# Reading substitutions in a minibinder against thioredoxin-disulfide reductase

The surface this binder covers is a patchwork of loops and helices, where exposed phenylalanines, prolines and leucines lie among charged side chains. It belongs to thioredoxin-disulfide reductase from unclassified Candidatus Bathyarchaeota. The 64-residue minibinder meets it with its second and third helices.

Target sequence: MASDPYDVIVIGGGPAGLTSAIYTARANLKTLVLTGQFPGGQIAFTFHVDNYPGFPETITGPELSGRMRKQAERFDAEFLEEEATAVDFSPTPLKVNVGDTEYEARAVIVATGSLNKKLGLESEDRLMGRGVFVCATCDALLYEGKKVVVVGGGDSAVQEALDLAKFAREVVVVHRQDKLTACMCLKQRASENERIRFLWNTVVQDILGESRVEGVRLKNSETGKEWTMESDGVLLAIGWVPNTSLFRGQLDMDENGYIVSPSGVETSVKGVFVAGDLNDTKYRQLVTACGSGCMAALEAERYLDVLKSG

Starting binder: MSPSLRAMTPKGRRRVYHKAALEIEADRYRELLQIEARRGIITKEQGKEKLAKFIYHFKDLYNL

Predicted starting complex, target first:
């Protein structure tokens, strides 16, 4: 079969990856996007996008994602709805595998995003979208007048609790330690909110309910005492896991699995670039993911121009 | 993994997952839109249109 390398392989089909593909394809670079299982990424599950510039009226996440993909395809970006299963960044051209099929690229953009850290419970997966959720502002109206458990104790957990408290009747923050790790400003605001209370030294052992969340089983980690508590929802705010396991041993990573990228774009390997949530621990917005994807694509183009000249 | 899922191709298994995801997301969005209609933020007809649009674009994105 024809085996000419792609100019760019984009690994990831979310907003960062789609934006990268628009820019590389528009630059007349032979571009392949490996979208994985969920083309469009997490935004495909968003009902209303109100904070992406250029849309004065609400657009659905699936529509916005579809528009971004069609934009890239207009410039002949190729899409494969498969998971990359292995990479080898040691040779030139770079190698990306989908099972037994090996693809070659002169540059790679890594845009695989991050996943919410999970408790690891069967009930968590079973009830996801049926009372288990990860975004307070996305689902807030569904919990108006209701009781919600928030699991976590960092900045994001406290901010999610504050956002929920605007609508929920009661917000119970369950934290495995005896104090919050959030910044002082957030701690103060949460402690002053009449709708928020805290369960310290407590972990969620199970999430209860058949077709919807009905409660949680809790355990005090110091005493071992277990009890149940009614709840209409469980918000998971225990952090993020960057989706980078594929690149272990191929790219330098920090202790938390984020790809080391001092410039925010370049990695430890020439010709491999990073975009999106893989190195953004602060902003994590749709528009910043797109901007990051754009920057990765521009740097990949510059890298490839140097290779041609050199 | 169920026996029927094991017998399917990877593409077939993805379609099953995407159809299940659509069911869950459509149920959530329907409930949200019903709340908005009761609060007068939208009309019932606007709610039906928004739900249909979400479902259409979700299906289009995942080739369902």
């Amino acid at each position: 079969m024809a085996s000419d390398p792609y100019d760019v392989i984009v690994i990831g089909g979310g907003p960062a990856g789609l934006t990268s593909a628009i820019y590389t394809a528009r630059a007349n670079l032979k571009t392949l996007v490996l979208t994985g299982q969920f083309p469009g990424g997490q935004i495909a599950f968003t009902f209303h996008v109100d904070n992406y510039p250029g849309f004065p009226e609400t657009i659905t996440g699936p529509e916005l994602s579809g528009r971004m993909r069609k934009q890239a395809e207009r410039f002949d970006a190729e899409f494969l709805e498969e998971e990359a299963t292995a990479v080898d960044f040691s040779p030139t051209p770079l190698k990306v595998n989908v099972g037994d099929t090996e693809y070659e690229a002169r540059a790679v953009i890594v845009a695989t995003g991050s996943l919410n850290k999970k408790l690891g419970l069967e009930s968590e997966d079973r009830l996801m979208g049926r009372g288990v959720f990860v975004c307070a502002t996305c689902d807030a109206l569904l919990y108006e007048g209701k009781k919600v458990v928030v699991v976590g104790g960092g900045d994001s957990a406290v901010q999610e609790a504050l956002d929920l408290a605007k609508f929920a009747r009661e917000v119970v923050v369950v934290h495995r330690q005896d104090k919050l790790t959030a910044c002082m400003c957030l701690k103060q605001r949460a402690s002053e909110n009449e709708r928020i209370r805290f369960l310290w030294n407590t972990v969620v052992q199970d999430i209860l309910g058949e077709s919807r969340v009905e409660g949680v089983r809790l355990k005090n980690s110091e005493t071992g005492k277990e009890w149940t508590m009614e709840s209409d929802g469980v918000l998971l705010a225990i952090g993020w896991v960057p989706n980078t396991s594929l690149f272990r041993g191929q790219l330098d990573m920090d202790e938390n699995g984020y790809i080391v990228s001092p410039s925010g774009v370049e990695t430890s390997v020439k010709g491999v670039f990073v975009a999106g949530d893989l190195n953004d621990t602060k902003y994590r917005q749709l528009v910043t993911a797109c901007g990051s994807g754009c920057m990765a694509a521009l740097e990949a183009e510059r890298y490839l121009d140097v290779l041609k000249s050199g | 993994m169920s026996p029927s899922l094991r017998a399917m191709t990877p593409k077939g298994r993805r379609r099953v997952y995407h159809k299940a995801a659509l069911e869950i997301e459509a149920d959530r969005y329907r409930e949200l839109l019903q709340i908005e209609a009761r609060r007068g933020i939208i009309t019932k007809e606007q709610g039906k249109e928004k739900l249909a649009k979400f479902i259409y674009h979700f299906k289009d994105l995942y080739n369902l």

However plausible they look, all structures and binding effects here are computed predictions, not measurements. Each design is made from, and ranked against, the best so far, called the reference. The starting binder is the first reference, and substitutions are always in the binder.

## Glu36→Phe and Tyr62→Ile

Q: Glu36, in helix 2, only grazes target His48 and Leu141. Tyr62, in helix 3, rests against target Phe38, Pro39 and Ala44 and hydrogen-bonds to the Pro39 backbone. What does replacing both do to binding?

A: It greatly impairs predicted binding, and no reliable pose emerges. Isoleucine lacks tyrosine's ring and hydroxyl, a plausible cause, although Phe36 may share the blame.

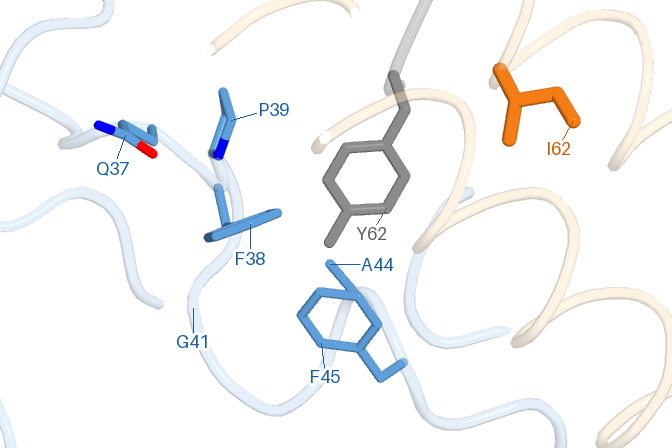
Tyr62→Ile, with the old side chain gray, the new one orange, and target residues including Phe38, Pro39 and Ala44 blue. Dashes in these pictures mark polar contacts in a single prediction; only those that persist from model to model count as bonds in the text.

## Arg28→Phe

Q: Arg28, in helix 2, lies against target Phe47 and Gly129 and forms a salt bridge with Asp139. Will a phenylalanine variant bind worse?

A: Yes, far worse in the prediction, with its placement uncertain. Phenylalanine can pack but cannot pair with a carboxylate, so arginine's charge and flexible reach probably matter.

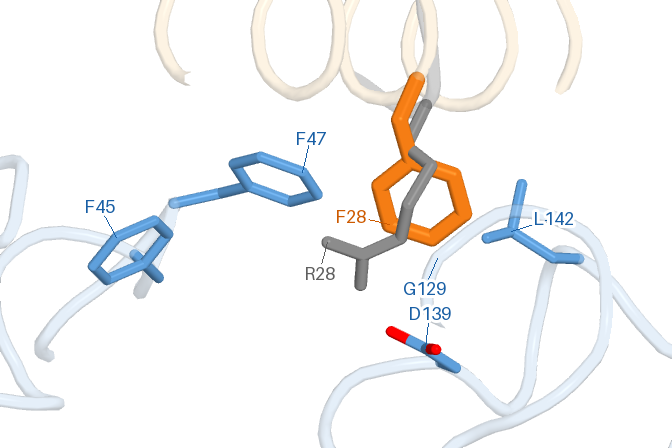
Arg28→Phe, laid onto the reference pose, beside target Phe47, Gly129 and Asp139.

## His18→Asn and Glu23→Phe

Q: In helix 2, His18 touches target Phe38 and hydrogen-bonds to the Gln37 backbone, while Glu23 brushes target Arg130. Does this pair of substitutions compromise binding?

A: Yes, modelled binding suffers badly, and the pose is unresolved. Asparagine may be too small to keep histidine's contacts, but its effect cannot be separated from that of Phe23.

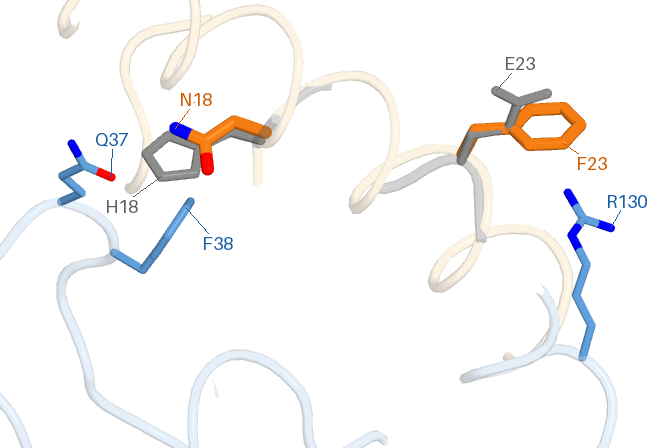
His18→Asn and Glu23→Phe with target Gln37, Phe38 and Arg130.

## Arg14→Ala and Phe54→Ser

Q: Arg14, in helix 2, touches target Gln37, hydrogen-bonds to the Glu81 backbone and pairs with Glu82. Phe54, in helix 3, sits against target Phe47, Thr60 and Pro62. How do two small side chains affect binding?

A: They sharply weaken computed binding, leaving no trustworthy pose. A charged anchor and a hydrophobic ring disappear together, and either loss could be responsible.

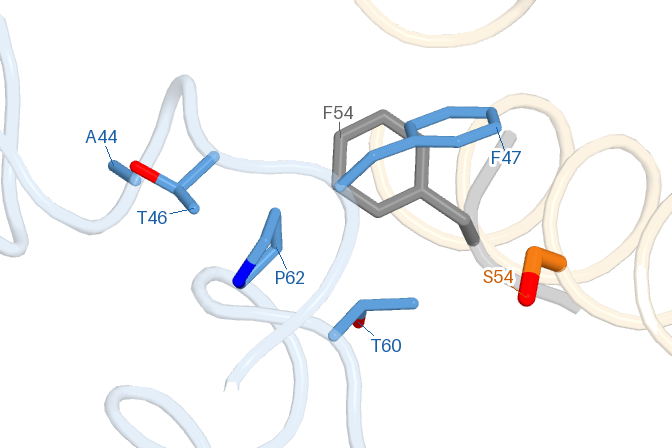
Phe54→Ser near target Phe47, Thr60 and Pro62.

## Ile24→Trp and Leu61→Trp

Q: Ile24, in helix 2, contacts target Gly129 and Arg130. Leu61, in helix 3, contacts target Pro39, Ala44 and Ser65. Is the double tryptophan variant going to bind worse?

A: Yes, it is predicted to bind worse, and it cannot be placed with confidence. One or both sites may lack room for so large a ring.

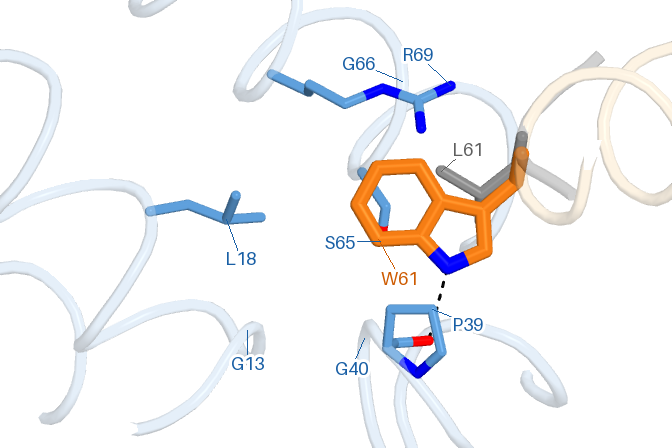
Leu61→Trp with target Pro39, Ser65, Gly66 and Arg69.

## Leu61→Met

Q: Here Leu61 alone changes, at its site against target Pro39, Ala44 and Ser65. Does methionine compromise binding?

A: Yes, expected binding falls. Met61 keeps target Ala44 and Ser65 but trades Pro39 for Pro62, while binder Phe58 loses its own contact with that proline. Compact, branched leucine seems to fit without disturbing its neighbor.

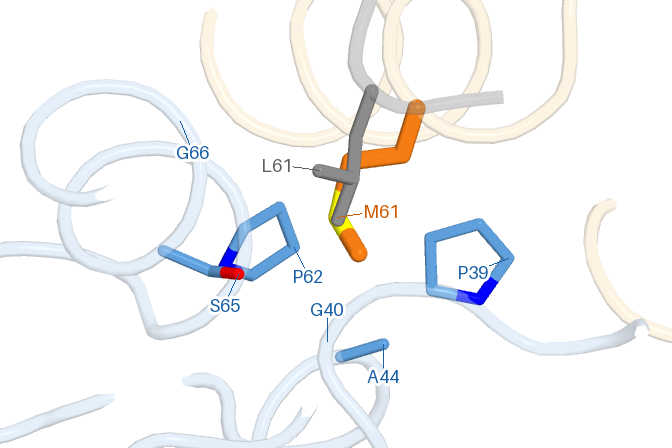
Leu61→Met among target Pro39, Ala44, Pro62 and Ser65.

## Arg28→Tyr and Phe54→Leu

Q: Binder Arg28 and Phe54 both lean on target Phe47, and the arginine also pairs with target Asp139. What do tyrosine and leucine do to binding?

A: They severely impair predicted binding, and no dependable pose results. A second aromatic at position 28 fares like the first, consistent with a need for the salt bridge, though Leu54 may also contribute.

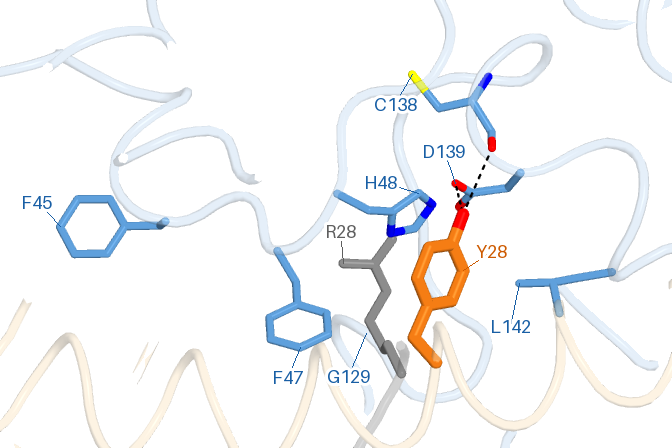
Arg28→Tyr beside target Phe47, Gly129 and Asp139.

## Asp27→Glu

Q: Asp27, in helix 2, forms a salt bridge with target Arg130. Will a variant with the longer acid bind worse?

A: No, about equally by prediction, so the starting binder remains the reference. Glu27 makes no lasting target contact, suggesting that this bridge adds little, as is common for ion pairs exposed to water.

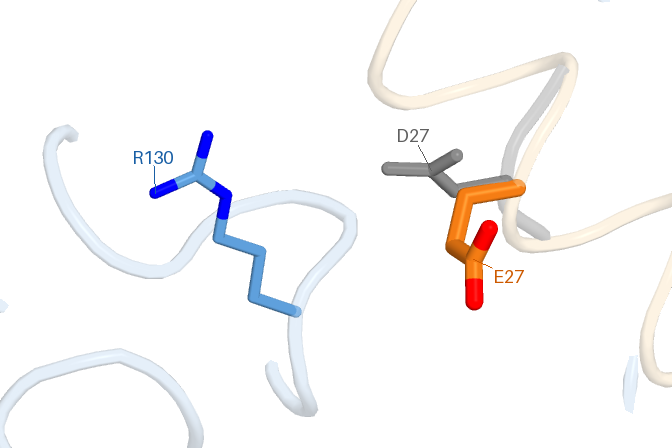
Asp27→Glu and target Arg130.

## Glu31→Gln and His57→Phe

Q: Glu31, in helix 2, touches target Leu142 and pairs with Arg212. His57, in helix 3, rests on target Pro62 and Glu63. Do these substitutions compromise binding?

A: No, computed binding improves, and this design becomes the reference. Phe57 keeps histidine's partners, Gln31 loses the bridge and only skims target Leu142, and binder Leu32 gains contact with that leucine. A more hydrophobic ring may suit the proline, but this comparison alone cannot assign credit.

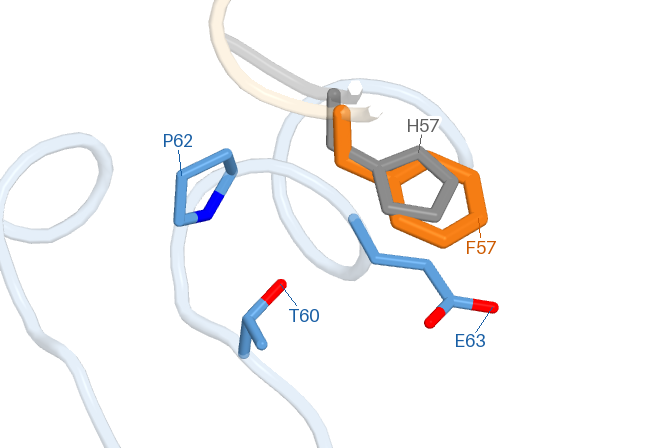
His57→Phe with target Thr60, Pro62 and Glu63.

## Gln31→Glu

Q: Gln31 makes only glancing contact with target Leu142. What does restoring glutamate do?

A: It leaves modelled binding about unchanged, and the reference keeps Gln31. Glu31 settles against target Leu142. Since either residue serves, the preceding gain probably comes from Phe57.

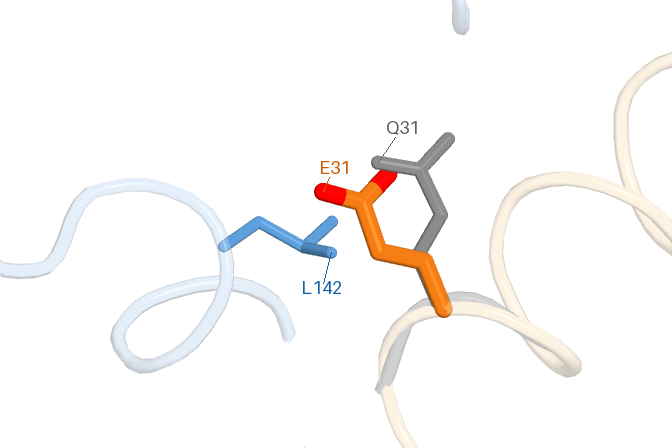
Gln31→Glu next to target Leu142.

## Tyr29→His and Gln31→Ile

Q: Tyr29, in helix 2, lies against target Phe47 and His48 and hydrogen-bonds to the latter, while Gln31 grazes target Leu142. Will this variant bind worse?

A: Yes, it is expected to bind far worse. His29 retains only target Phe47, and Ile31 meets target Leu142. Binder Arg28 and Leu32 lose contact with target Phe47 as binder Leu33 and Lys50 gain it. The missing hydrogen bond and this rearrangement could explain the drop, with either substitution contributing.

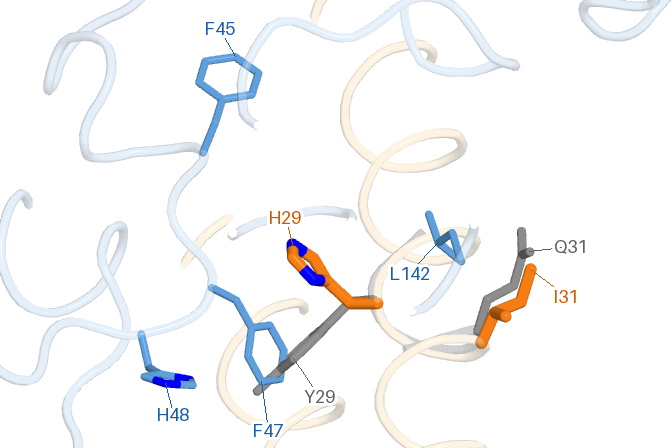
Tyr29→His and Gln31→Ile with target Phe47, His48 and Leu142.

## Glu25→Gln and Phe57→Asp

Q: Glu25, in helix 2, contacts target Phe45, and Phe57 covers target Pro62 and Glu63. Does changing both compromise binding?

A: No, it is a predicted improvement, and both substitutions enter the reference. Gln25 lightly touches target Phe45 and Phe47. Asp57 keeps the ring's partners and hydrogen-bonds to target Thr60, though it sits near the like charge of Glu63.

Elsewhere, binder Lys53 pairs with target Glu63, binder Arg14 and Ala21 gain packing against target Glu81 and Phe38 respectively, and binder Phe54 leaves target Thr60. The new polar contacts may outweigh the repulsion.

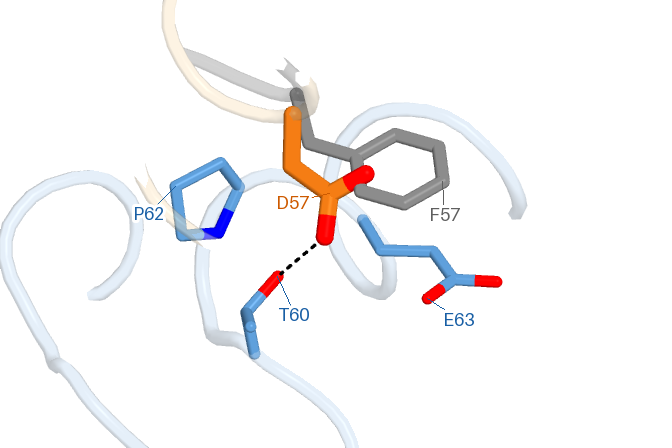
Phe57→Asp beside target Thr60, Pro62 and Glu63.

## Thr9→Ser and Asp57→Phe

Q: Thr9, in a loop, has no stable target contact, while Asp57 hydrogen-bonds to target Thr60 and touches Pro62 and Glu63. What do these replacements do to binding?

A: They greatly reduce computed binding. Ser9 also lacks steady contact. Phe57 rests on target Pro62 and Glu63 without the hydrogen bond, and binder Phe54 returns to target Thr60. This points to Asp57 being valuable alongside Gln25, although an effect of the loop cannot be excluded.

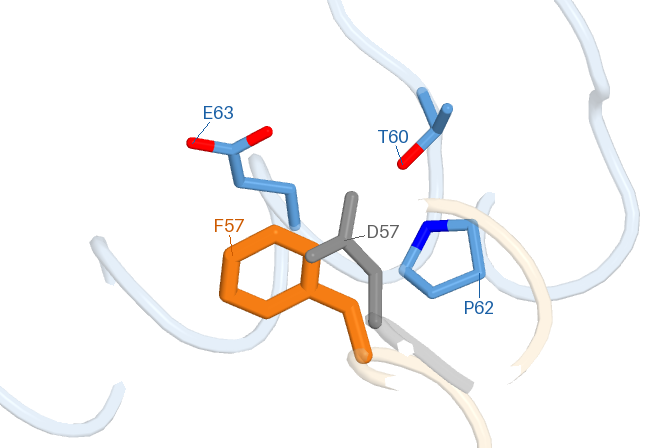
Asp57→Phe with target Thr60, Pro62 and Glu63.

## Arg28→Val and Leu32→Trp

Q: Arg28 pairs with target Asp139 and touches Phe47 and Gly129. One turn along helix 2, Leu32 contacts target Phe47 and Leu142. Is this variant going to bind worse?

A: Yes, far worse as modelled. Val28 keeps the packing but not the salt bridge, and Trp32 spreads over target Phe47, His48, Asp139, Leu141 and Leu142. Binder Phe54 regains target Thr60, but binder Arg14, Ala21 and Gln31 lose packing. Covering the target's aspartate while removing its charged partner is probably costly.

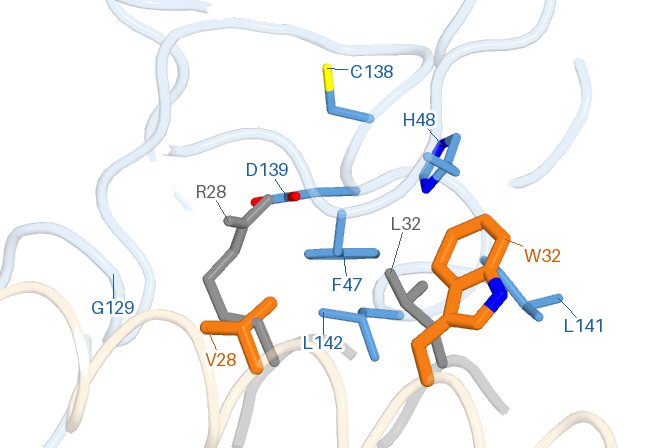
Arg28→Val and Leu32→Trp among target Phe47, Asp139, Leu141 and Leu142.

## His18→Arg

Q: His18 hydrogen-bonds to the backbone of target Gln37 and leans on Phe38. Does arginine compromise binding?

A: No, predicted binding improves, and Arg18 is carried forward. It preserves both contacts and adds a salt bridge to target Glu81, the likely source of the gain.

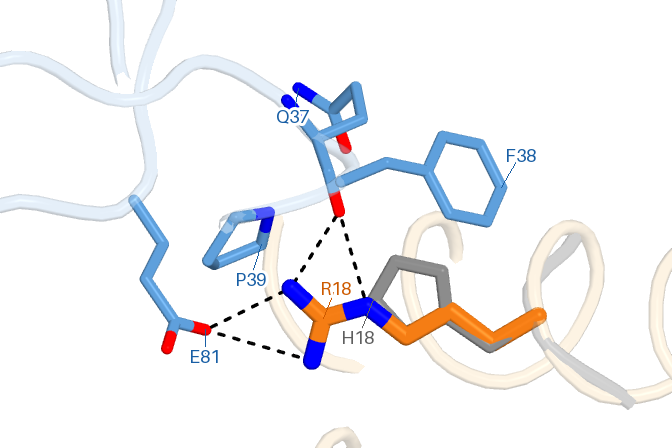
His18→Arg with target Gln37, Phe38 and Glu81.

## What this target wants

The best design overall carries His18→Arg, Glu25→Gln, Glu31→Gln and His57→Asp. It is predicted to bind far better than the starting binder, with a confidently modelled interface.

Final binder: MSPSLRAMTPKGRRRVYRKAALEIQADRYRQLLQIEARRGIITKEQGKEKLAKFIYDFKDLYNL

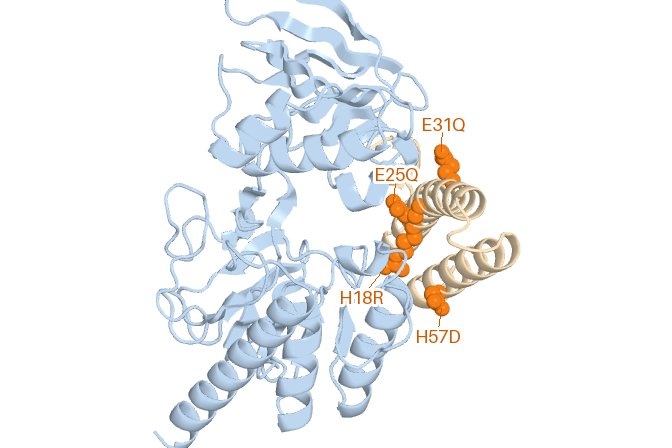
The whole final complex, with the target pale blue, the binder pale orange and side chains that differ from the start as orange spheres.

Along helix 2, the predictions favor long, positive side chains facing the target's acids: binder Arg14 with Glu82, Arg18 with Glu81 and Arg28 with Asp139. Every design that replaces Arg28 ranks far lower. Binder Arg39 similarly meets target Glu144, though it is never varied.

They also favor well-fitted hydrophobic packing. Binder Tyr29, Leu32 and Phe54 surround target Phe47, while binder Phe58, Leu61 and Tyr62 cover target Phe45, Pro62, Phe38 and Pro39. Leucine is preferred to methionine at position 61, whereas support for the others comes from paired substitutions or contacts alone.

At binder position 57, the favored residue is an aspartate that hydrogen-bonds to target Thr60, at least when Gln25 is present. Positions 27 and 31 tolerate conservative changes. The predictions argue against removing the interface arginines, shrinking the aromatics at 29, 54 and 62, or assuming that a bulkier side chain with more contacts makes a better binder.